Researcher: How does an antibody grip a largely helical surface where exposed leucines and phenylalanines lie among charged and amide side chains? That is the problem posed by this YdcH family protein from an Alphaproteobacteria bacterium.

The target sequence is: MADTELKSSQNSRLQALRNRHTDLSNQIEEAHRSPSTTDFFLRQLKKQKLIVKEEIHRIRESGTATA

The starting Fv is: VH: QVQLQESGPGLVKPSETLSLTCTVSGGSVTGRFYGWGWIRQPPGKGLEWIGSISYSRITNYNPSLKSRVTISVDTSKNQFSLKMNSMTAADTAVYYCARSYSFILRSTGEAVFLDIDYWGQGTLVTVSS VL: QSALTQPPSVSGAPGQRVAISCTGSSANIGAGTPVHWYQQLPRTAPKLLIYGENDRASGVPDRFSGSQSGTSASLVITGLQPEDEADYFCQSTEFLSNGIVFGTGTKVTVL

Predicted complex (target, then binder):
């Protein structure tokens, strides 16, 4: 029972992180096209995307049980 | 360089509404990828985020304050404002306006607010009879 | 909502190293949201010190550095100077609500 709720919670979290990663990718593309974009903003978006990707990998690695 | 300046009353009576305005100079309140927010600090205490409004006019508020807070933008005056209803002594604090980076989540339409790169000087608001 | 937890104070002599912890949860730092740091000198507004975990804001000396891992972040000051005496706040974002959350603040005292 607790394990099932944990798996469901991690799956929802994983999907939210994947959605965030995609949103950040789209935002980086949009920012690249805008002449008002600063290097600070782009660096921050790219840093966030990396951190989100690392968290996605951490969850997948911690949730993976080798049979 | 961007400068932010708070203006409004320093004294508010209990149960009344606080209205503060932040005037933006050296940049535009409509600037793409920016958000505009309010943070408060009770004397001798920590920082509490009140809420922010994105360049696309999407707001996000601290859930503990949301029922009595409104943040808005006046583009003709290059200003943004805070309105907080039902003030009590617990709301006595220095109020800061602030600029952050911001972007919009395509998947949800929600706004994300990032680091705060410019702060106003702060204005003390005292709630007292 | 819930503040990020910081020690109330840390101290060091000039030239020493101090570290300030910032502890959050899986709902903020642990969701991969970057941590930012602010310095507040006495009777002044906060100013951005570190953004995006470990990038220094313009004009910030390289004796300030940041890191984050898991649900926590850290600000390190090496070569402590008298002008570093200030309050330091971390900031993150609640992942689902996208709300800003600040740390409880740390007073750095230079002995």
């Amino acid at each position: 029972m607790a394990d099932t709720e944990l798996k469901s919670s991690q799956n929802s979290r994983l999907q939210a992180l994947r959605n965030r990663h995609t949103d950040l990718s789209n935002q980086i593309e949009e920012a690249h096209r805008s002449p008002s974009t600063t290097d600070f903003f782009l660096r921050q978006l790219k840093k966030q995307k990396l951190i989100v990707k690392e968290e996605i990998h951490r969850i997948r690695e911690s949730g993976t049980a080798t049979a | 360089q961007v400068q932010l300046q708070e203006s409004g009353p320093g004294l508010v009576k209990p149960s009344e509404t606080l209205s503060l305005t932040c005037t933006v100079s050296g940049g535009s309140v409509t600037g793409r990828f920016y958000g505009w927010g309010w943070i408060r600090q009770p004397p001798g205490k920590g920082l509490e985020w009140i809420g922010s409004i994105s360049y696309s006019r999407i707001t996000n508020y601290n859930p503990s304050l949301k029922s009595r807070v409104t943040i808005s933008v006046d583009t003709s005056k290059n200003q943004f404002s805070l309105k907080m209803n039902s003030m009590t002594a617990a709301d006595t604090a220095v109020y800061y306006c602030a600029r952050s980076y911001s972007f919009i989540l395509r998947s949800t339409g929600e706004a994300v607010f990032l680091d705060i790169d410019y702060w106003g000087q702060g204005t003390l608001v005292t709630v007292s009879s | 909502q819930s503040a990020l937890t910081q020690p109330p104070s840390v101290s060091g002599a000039p030239g020493q190293r101090v570290a300030i912890s910032c502890t959050g949860s899986s709902a903020n730092i642990g969701a991969g949201t970057p941590v930012h740091w602010y310095q507040q000198l006495p009777r002044t507004a906060p100013k951005l010190l570190i953004y995006g975990e470990n990038d220094r804001a313009s004009g910030v000396p390289d004796r300030f550095s940041g890191s984050q891992s898991g649900t926590s972040a850290s600000l390190v000051i090496t070569g402590l100077q008298p002008e570093d005496e200030a309050d330091y706040f971390c900031q993150s974002t609640e992942f689902l609500s996208n709300g800003i959350v600040f740390g409880t603040g740390t007073k750095v005292t230079v002995l």

Modeller: It has to cover the greasy patches while leaving the polar groups with partners or water. Every structure and binding outcome here is computed, not measured. Numbering runs sequentially along each chain; antibody residues carry VH or VL, and the rest belong to the target.

Researcher: Does the VH F33S+S102Y mutant, altered in CDR-H1 and CDR-H3, lose affinity?

Modeller: Yes, the predicted loss is large, and no reliable pose emerges. In the parent sequence, VH F33 rests against A31, S34 and F41, while VH S102 only grazes F41. Serine may leave a gap and tyrosine may crowd the site, but their effects can't be separated.

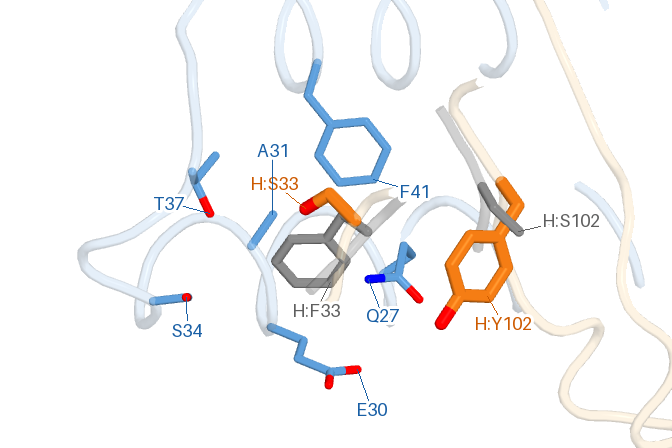
VH F33S+S102Y laid onto the parent pose near A31, S34 and F41, with old side chains gray, new ones orange and target residues blue. Only one of the repeated predictions is pictured each time, with dashes for its possible hydrogen bonds; a bond that most other predictions lack is treated as absent in the text.

Researcher: Is binding better after VL Y51L+G52D, where the framework meets CDR-L2, or not?

Modeller: It's predicted to be far worse, with no dependable pose. VL Y51 lies against F40, and the VL G52 backbone hydrogen-bonds to K47. Losing the aromatic face could hurt, as could forcing a side chain into a glycine position.

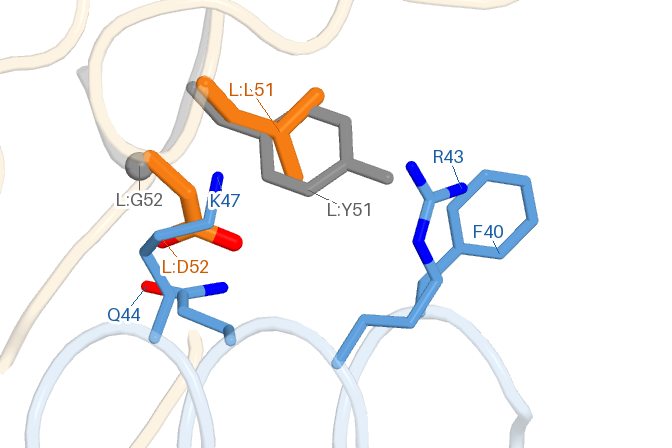
VL Y51L+G52D laid onto the parent pose near F40 and K47.

Researcher: Compared with the parent sequence, does VH T108V in CDR-H3 improve binding?

Modeller: No, predicted binding declines sharply and the pose becomes uncertain. VH T108 has no lasting target contact, so the contacts don't explain this. Valine swaps a hydroxyl for a methyl, and that hydroxyl might help shape the loop.

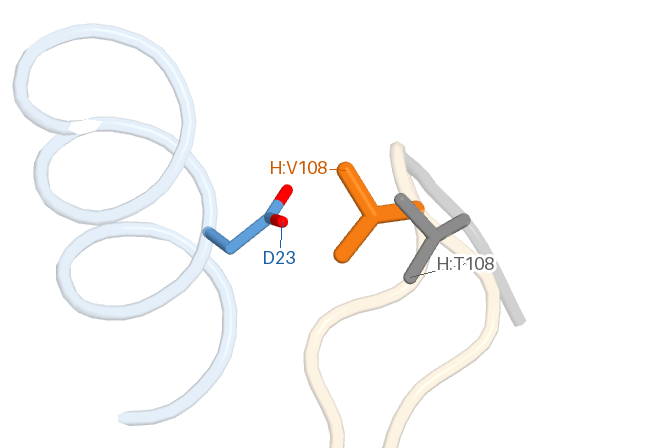
VH T108V, shown with D23.

Researcher: Could VH L105F, in the same loop, weaken the interaction?

Modeller: Yes, it likely weakens it greatly, and the model settles on no pose. VH L105 nestles against R20 and D23. Phenylalanine is also hydrophobic, so its larger, rigid ring may simply fit badly.

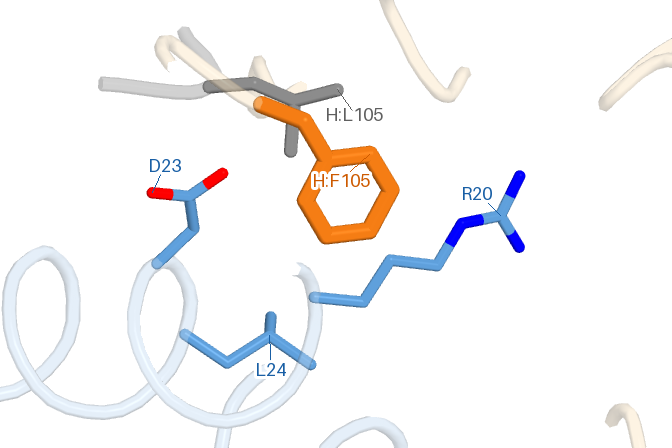
VH L105F beside R20, D23 and L24.

Researcher: What would you expect from VL F95Y+L96I in CDR-L3?

Modeller: Expect much weaker binding, with no trustworthy pose. VL F95 covers A16, L17 and R20 and makes a backbone hydrogen bond to R20, whereas VL L96 has no stable contact. An added hydroxyl may suit that patch poorly, or branched isoleucine may distort the loop.

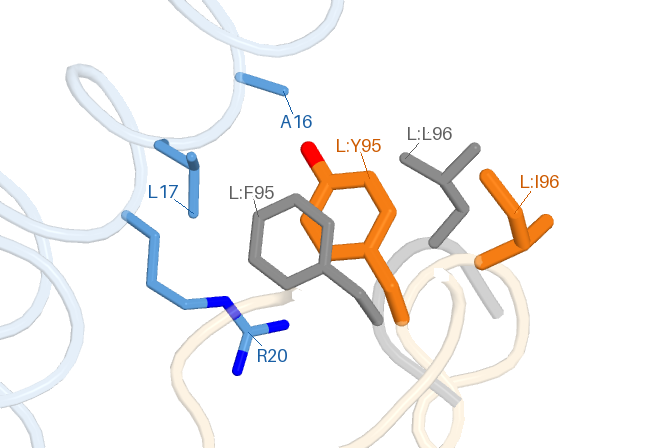
VL F95Y+L96I near A16, L17 and R20.

Researcher: Does the mutant combining VH F33Y with VL N98V in CDR-L3 lose affinity?

Modeller: Yes, heavily in the prediction, and its placement is unresolved. Tyrosine keeps the ring that meets A31, S34 and F41 but adds a polar tip. Valine cannot reproduce the side-chain hydrogen bond from VL N98 to R20. Either could be responsible.

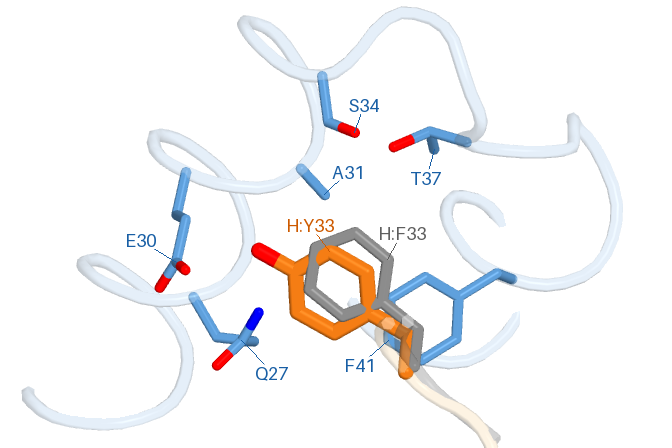
VH F33Y laid onto the parent pose near A31, S34 and F41.

Researcher: Is binding better after VH R32L+D115T, in CDR-H1 and CDR-H3?

Modeller: Better, yes, as modelled. VH R32 forms a salt bridge with E30; leucine gives that up and leans on S36. VH D115 hydrogen-bonds to Q44, and threonine keeps that link and adds a backbone bond. Exposed salt bridges often contribute little, which may make the trade worthwhile, though neither mutation is isolated. This becomes the parent sequence.

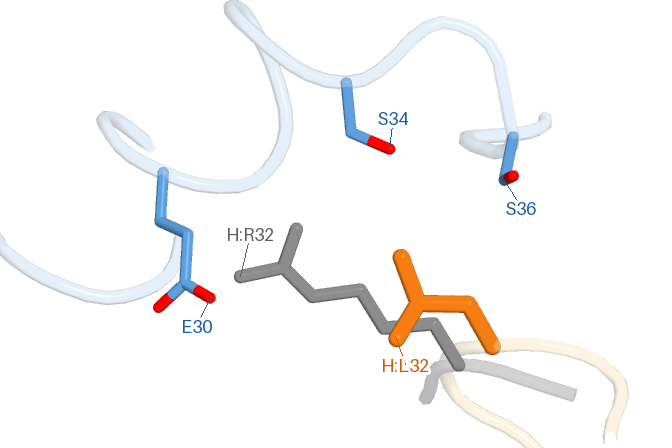
VH R32L near E30, S34 and S36.

Researcher: Against that parent, does VH F103G in CDR-H3, with VL N54D in CDR-L2, improve binding?

Modeller: No, computed binding falls steeply, with no credible pose. VH F103 sits against L24, Q27 and L45, and glycine removes that ring while loosening the loop. VL N54 hydrogen-bonds to K47, which aspartate could plausibly do too. I suspect the missing ring, but both change together.

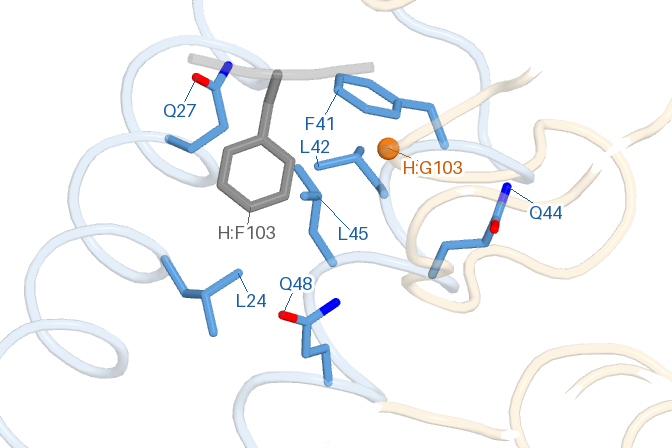
VH F103G laid onto the parent pose near L24, Q27 and L45.

Researcher: Could VL A31L in CDR-L1 weaken the interaction?

Modeller: Unlikely; it should stay similar. Alanine only brushes R13 and L17, and leucine reaches far enough to pack against both. However, the VL G52 backbone bond to K47 disappears, perhaps offsetting the gain. The mutation isn't carried forward.

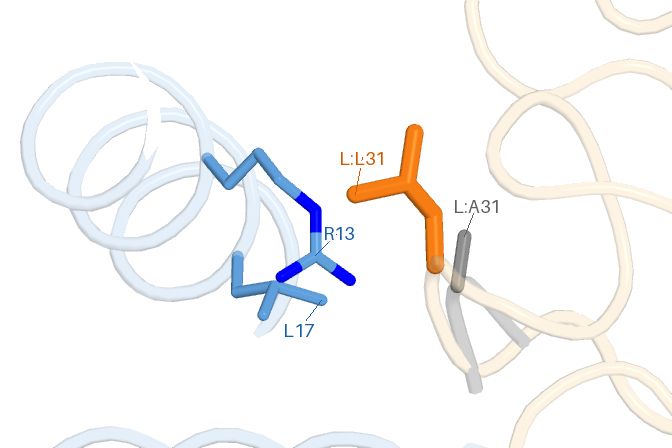
VL A31L beside R13 and L17.

Researcher: What would you expect from VH L114N in CDR-H3 together with VL A31R?

Modeller: Expect much weaker binding. VH L114 packs against F41 and Q44, while the smaller, polar asparagine holds no steady contact. VL R31 merely skims I51. Also gone are the VH F33 contact with S34 and the hydrogen bonds from VL G30 to R13 and VL N54 to K47, suggesting a wider loosening.

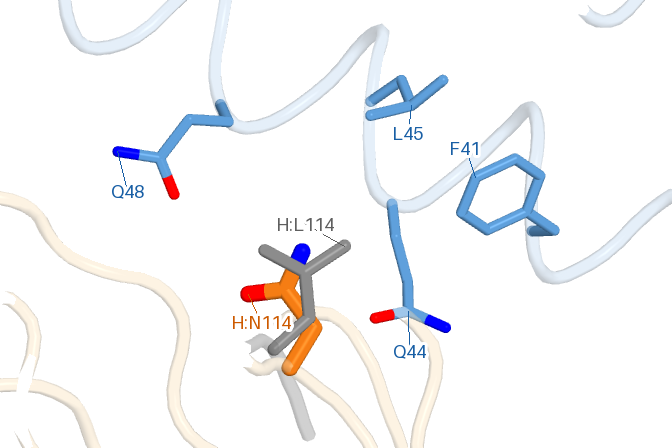
VH L114N near F41, Q44 and Q48.

Researcher: Does the VH S102Y+L105D mutant lose affinity?

Modeller: Yes, a great deal is predicted to be lost. VH D105 forms a salt bridge with R20 but also sits near the like-charged D23, where leucine packs against both. VH Y102 hardly reaches Q27. VH F103 shifts from L45 toward R20, and VH S107 loses its backbone bond to D23. Repulsion may contribute, though the tyrosine could too.

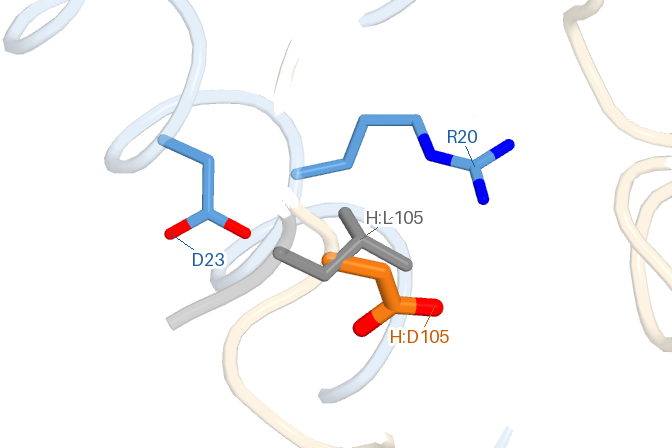
VH L105D near R20 and D23, with the old binder laid onto the new pose.

Researcher: Is binding better after VH R106P in CDR-H3 with VL T33Q in CDR-L1, or not?

Modeller: Better, the prediction says. VH R106 lies against N26, whereas proline packs against D23 and may stiffen the loop. VL T33 has no steady contact, and the longer glutamine lightly touches R20, Q48 and I51. The credit can't be divided, and both join the parent sequence.

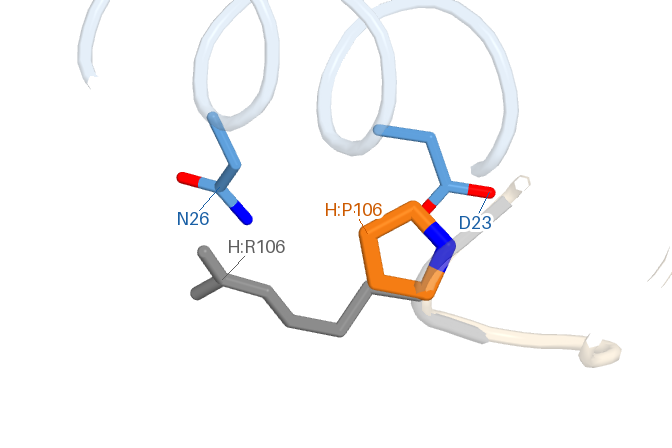
VH R106P beside D23 and N26.

Researcher: Does VH L105E+L114W improve on the updated parent?

Modeller: No, modelled binding drops severely, and no convincing pose remains. Glutamate would bring negative charge toward D23, and tryptophan adds considerable bulk where leucine meets F41 and Q44. Either could disrupt the fit.

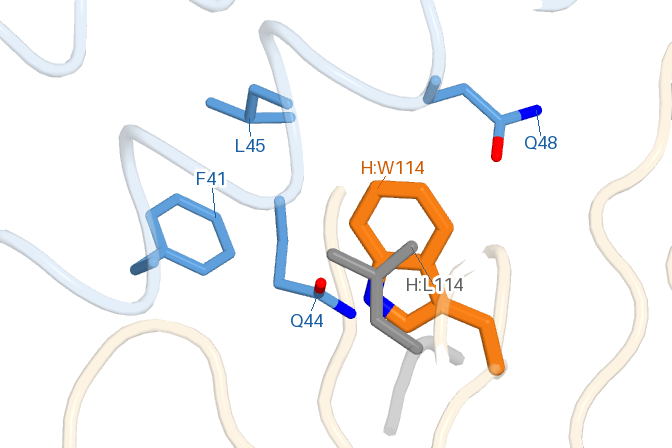
VH L114W near F41, Q44 and Q48.

Researcher: Could VL P34S in CDR-L1 weaken the interaction?

Modeller: Unlikely; it should strengthen it. Proline packs against Q48 and I51, while serine hydrogen-bonds to Q44. The pose shifts: VH F33 trades S34 for E30 and A31, VH Y55 gains a hydrogen bond to Q27, and the contacts of VH L32 with S36 and VH F103 with Q27 lapse. The benefit may come from this reseating as much as from the hydroxyl. The parent sequence takes on this mutation.

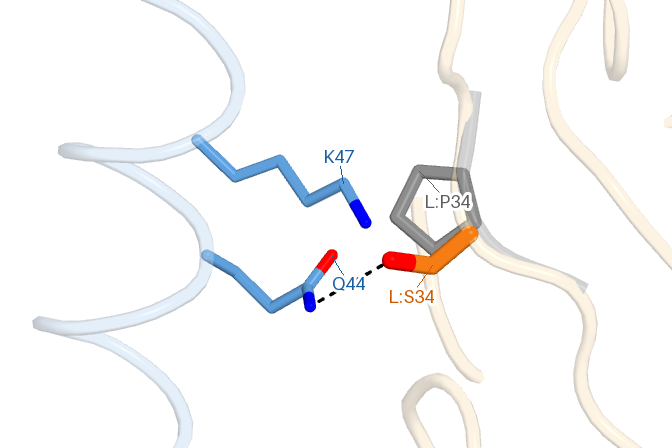
VL P34S near Q44 and K47, with the old binder laid onto the new pose.

Researcher: What would you expect from VH R57G in CDR-H2 with VL D55N in CDR-L2?

Modeller: Expect roughly unchanged binding. Neither residue at VH 57 engages the target steadily. Neutral asparagine reduces the VL D55 salt bridge with R43 to a glancing contact, and VL S34 loses its bond to Q44. The contacts don't explain why this costs so little. The parent sequence stays.

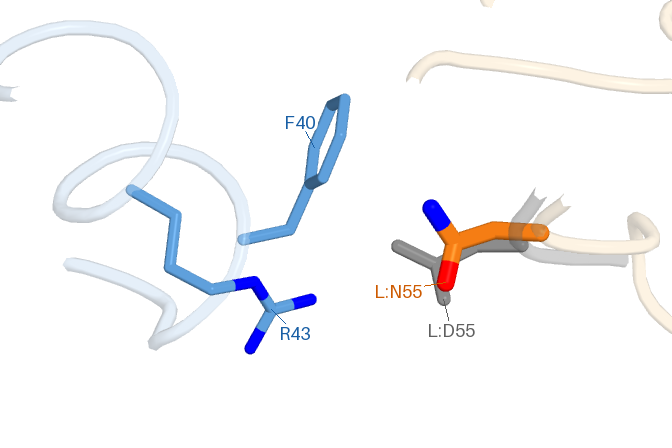
VL D55N near F40 and R43.

Researcher: Does the VH V112G+L114E mutant, both in CDR-H3, lose affinity?

Modeller: Yes, affinity is predicted to fall. Glycine drops a faint contact with R20. Glutamate hydrogen-bonds to Q44 and Q48, where leucine now only brushes those residues and F41. Meanwhile VH L105 moves from D23 to L24, and VL Q33 leaves I51. Stripping water from a charge, or a floppier loop, may outweigh the new bonds.

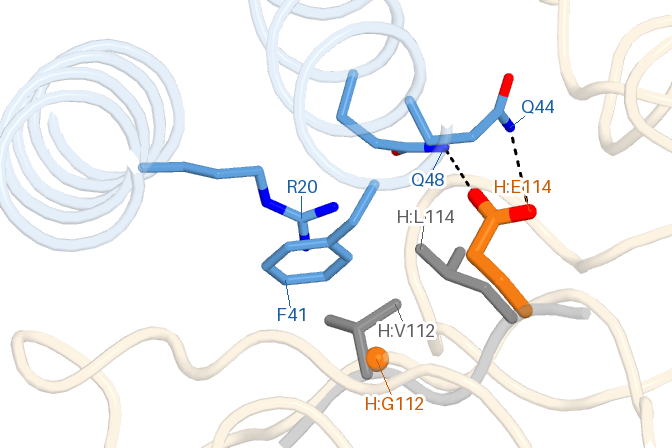
VH V112G+L114E near R20, F41, Q44 and Q48.

Researcher: Which design comes out best overall?

Modeller: The one with VH R32L+R106P+D115T and VL T33Q+P34S. It is predicted to bind far better than the start, with a confidently modelled interface.

Its sequence is: VH: QVQLQESGPGLVKPSETLSLTCTVSGGSVTGLFYGWGWIRQPPGKGLEWIGSISYSRITNYNPSLKSRVTISVDTSKNQFSLKMNSMTAADTAVYYCARSYSFILPSTGEAVFLTIDYWGQGTLVTVSS VL: QSALTQPPSVSGAPGQRVAISCTGSSANIGAGQSVHWYQQLPRTAPKLLIYGENDRASGVPDRFSGSQSGTSASLVITGLQPEDEADYFCQSTEFLSNGIVFGTGTKVTVL

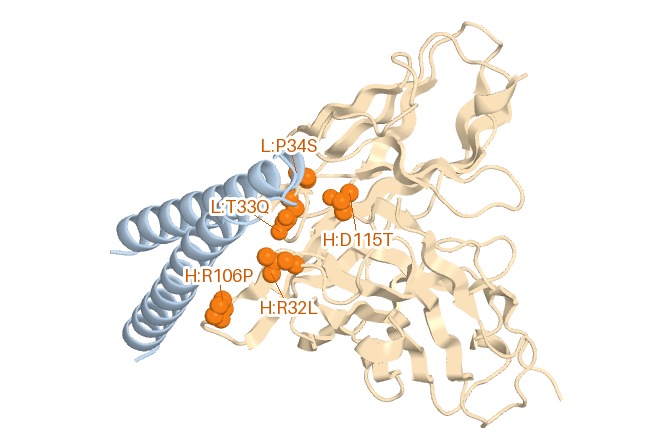
The final complex, with the target pale blue, the binder pale orange and side chains that differ from the start as orange spheres.

Researcher: So what does this target want from a binder?

Modeller: The predictions favor aromatic cover for its hydrophobic patches: VH F103 on L24 and L45, VH F33 and VH Y101 around F41, VL Y51 on F40, and VL F95 across L17, I51 and V52. Around D23, they favor VH L105 and VH P106 for packing and VH S107 for hydrogen bonds, with VH T108 retained behind them.

Neutral polar side chains suit the polar groups: VL S34 for Q44, VL Q33 for Q48, VH Y55 for Q27 and VL N98 for R20. VL E53 and VL D55 pair with K47 and R43, though the latter bridge appears dispensable.

They argue against a ring or an acid at VH 105, and against replacing VH L114 or the interface aromatics, although most of that evidence comes from paired mutations. An added hydrogen bond or salt bridge is not enough to improve predicted binding when the surrounding fit suffers.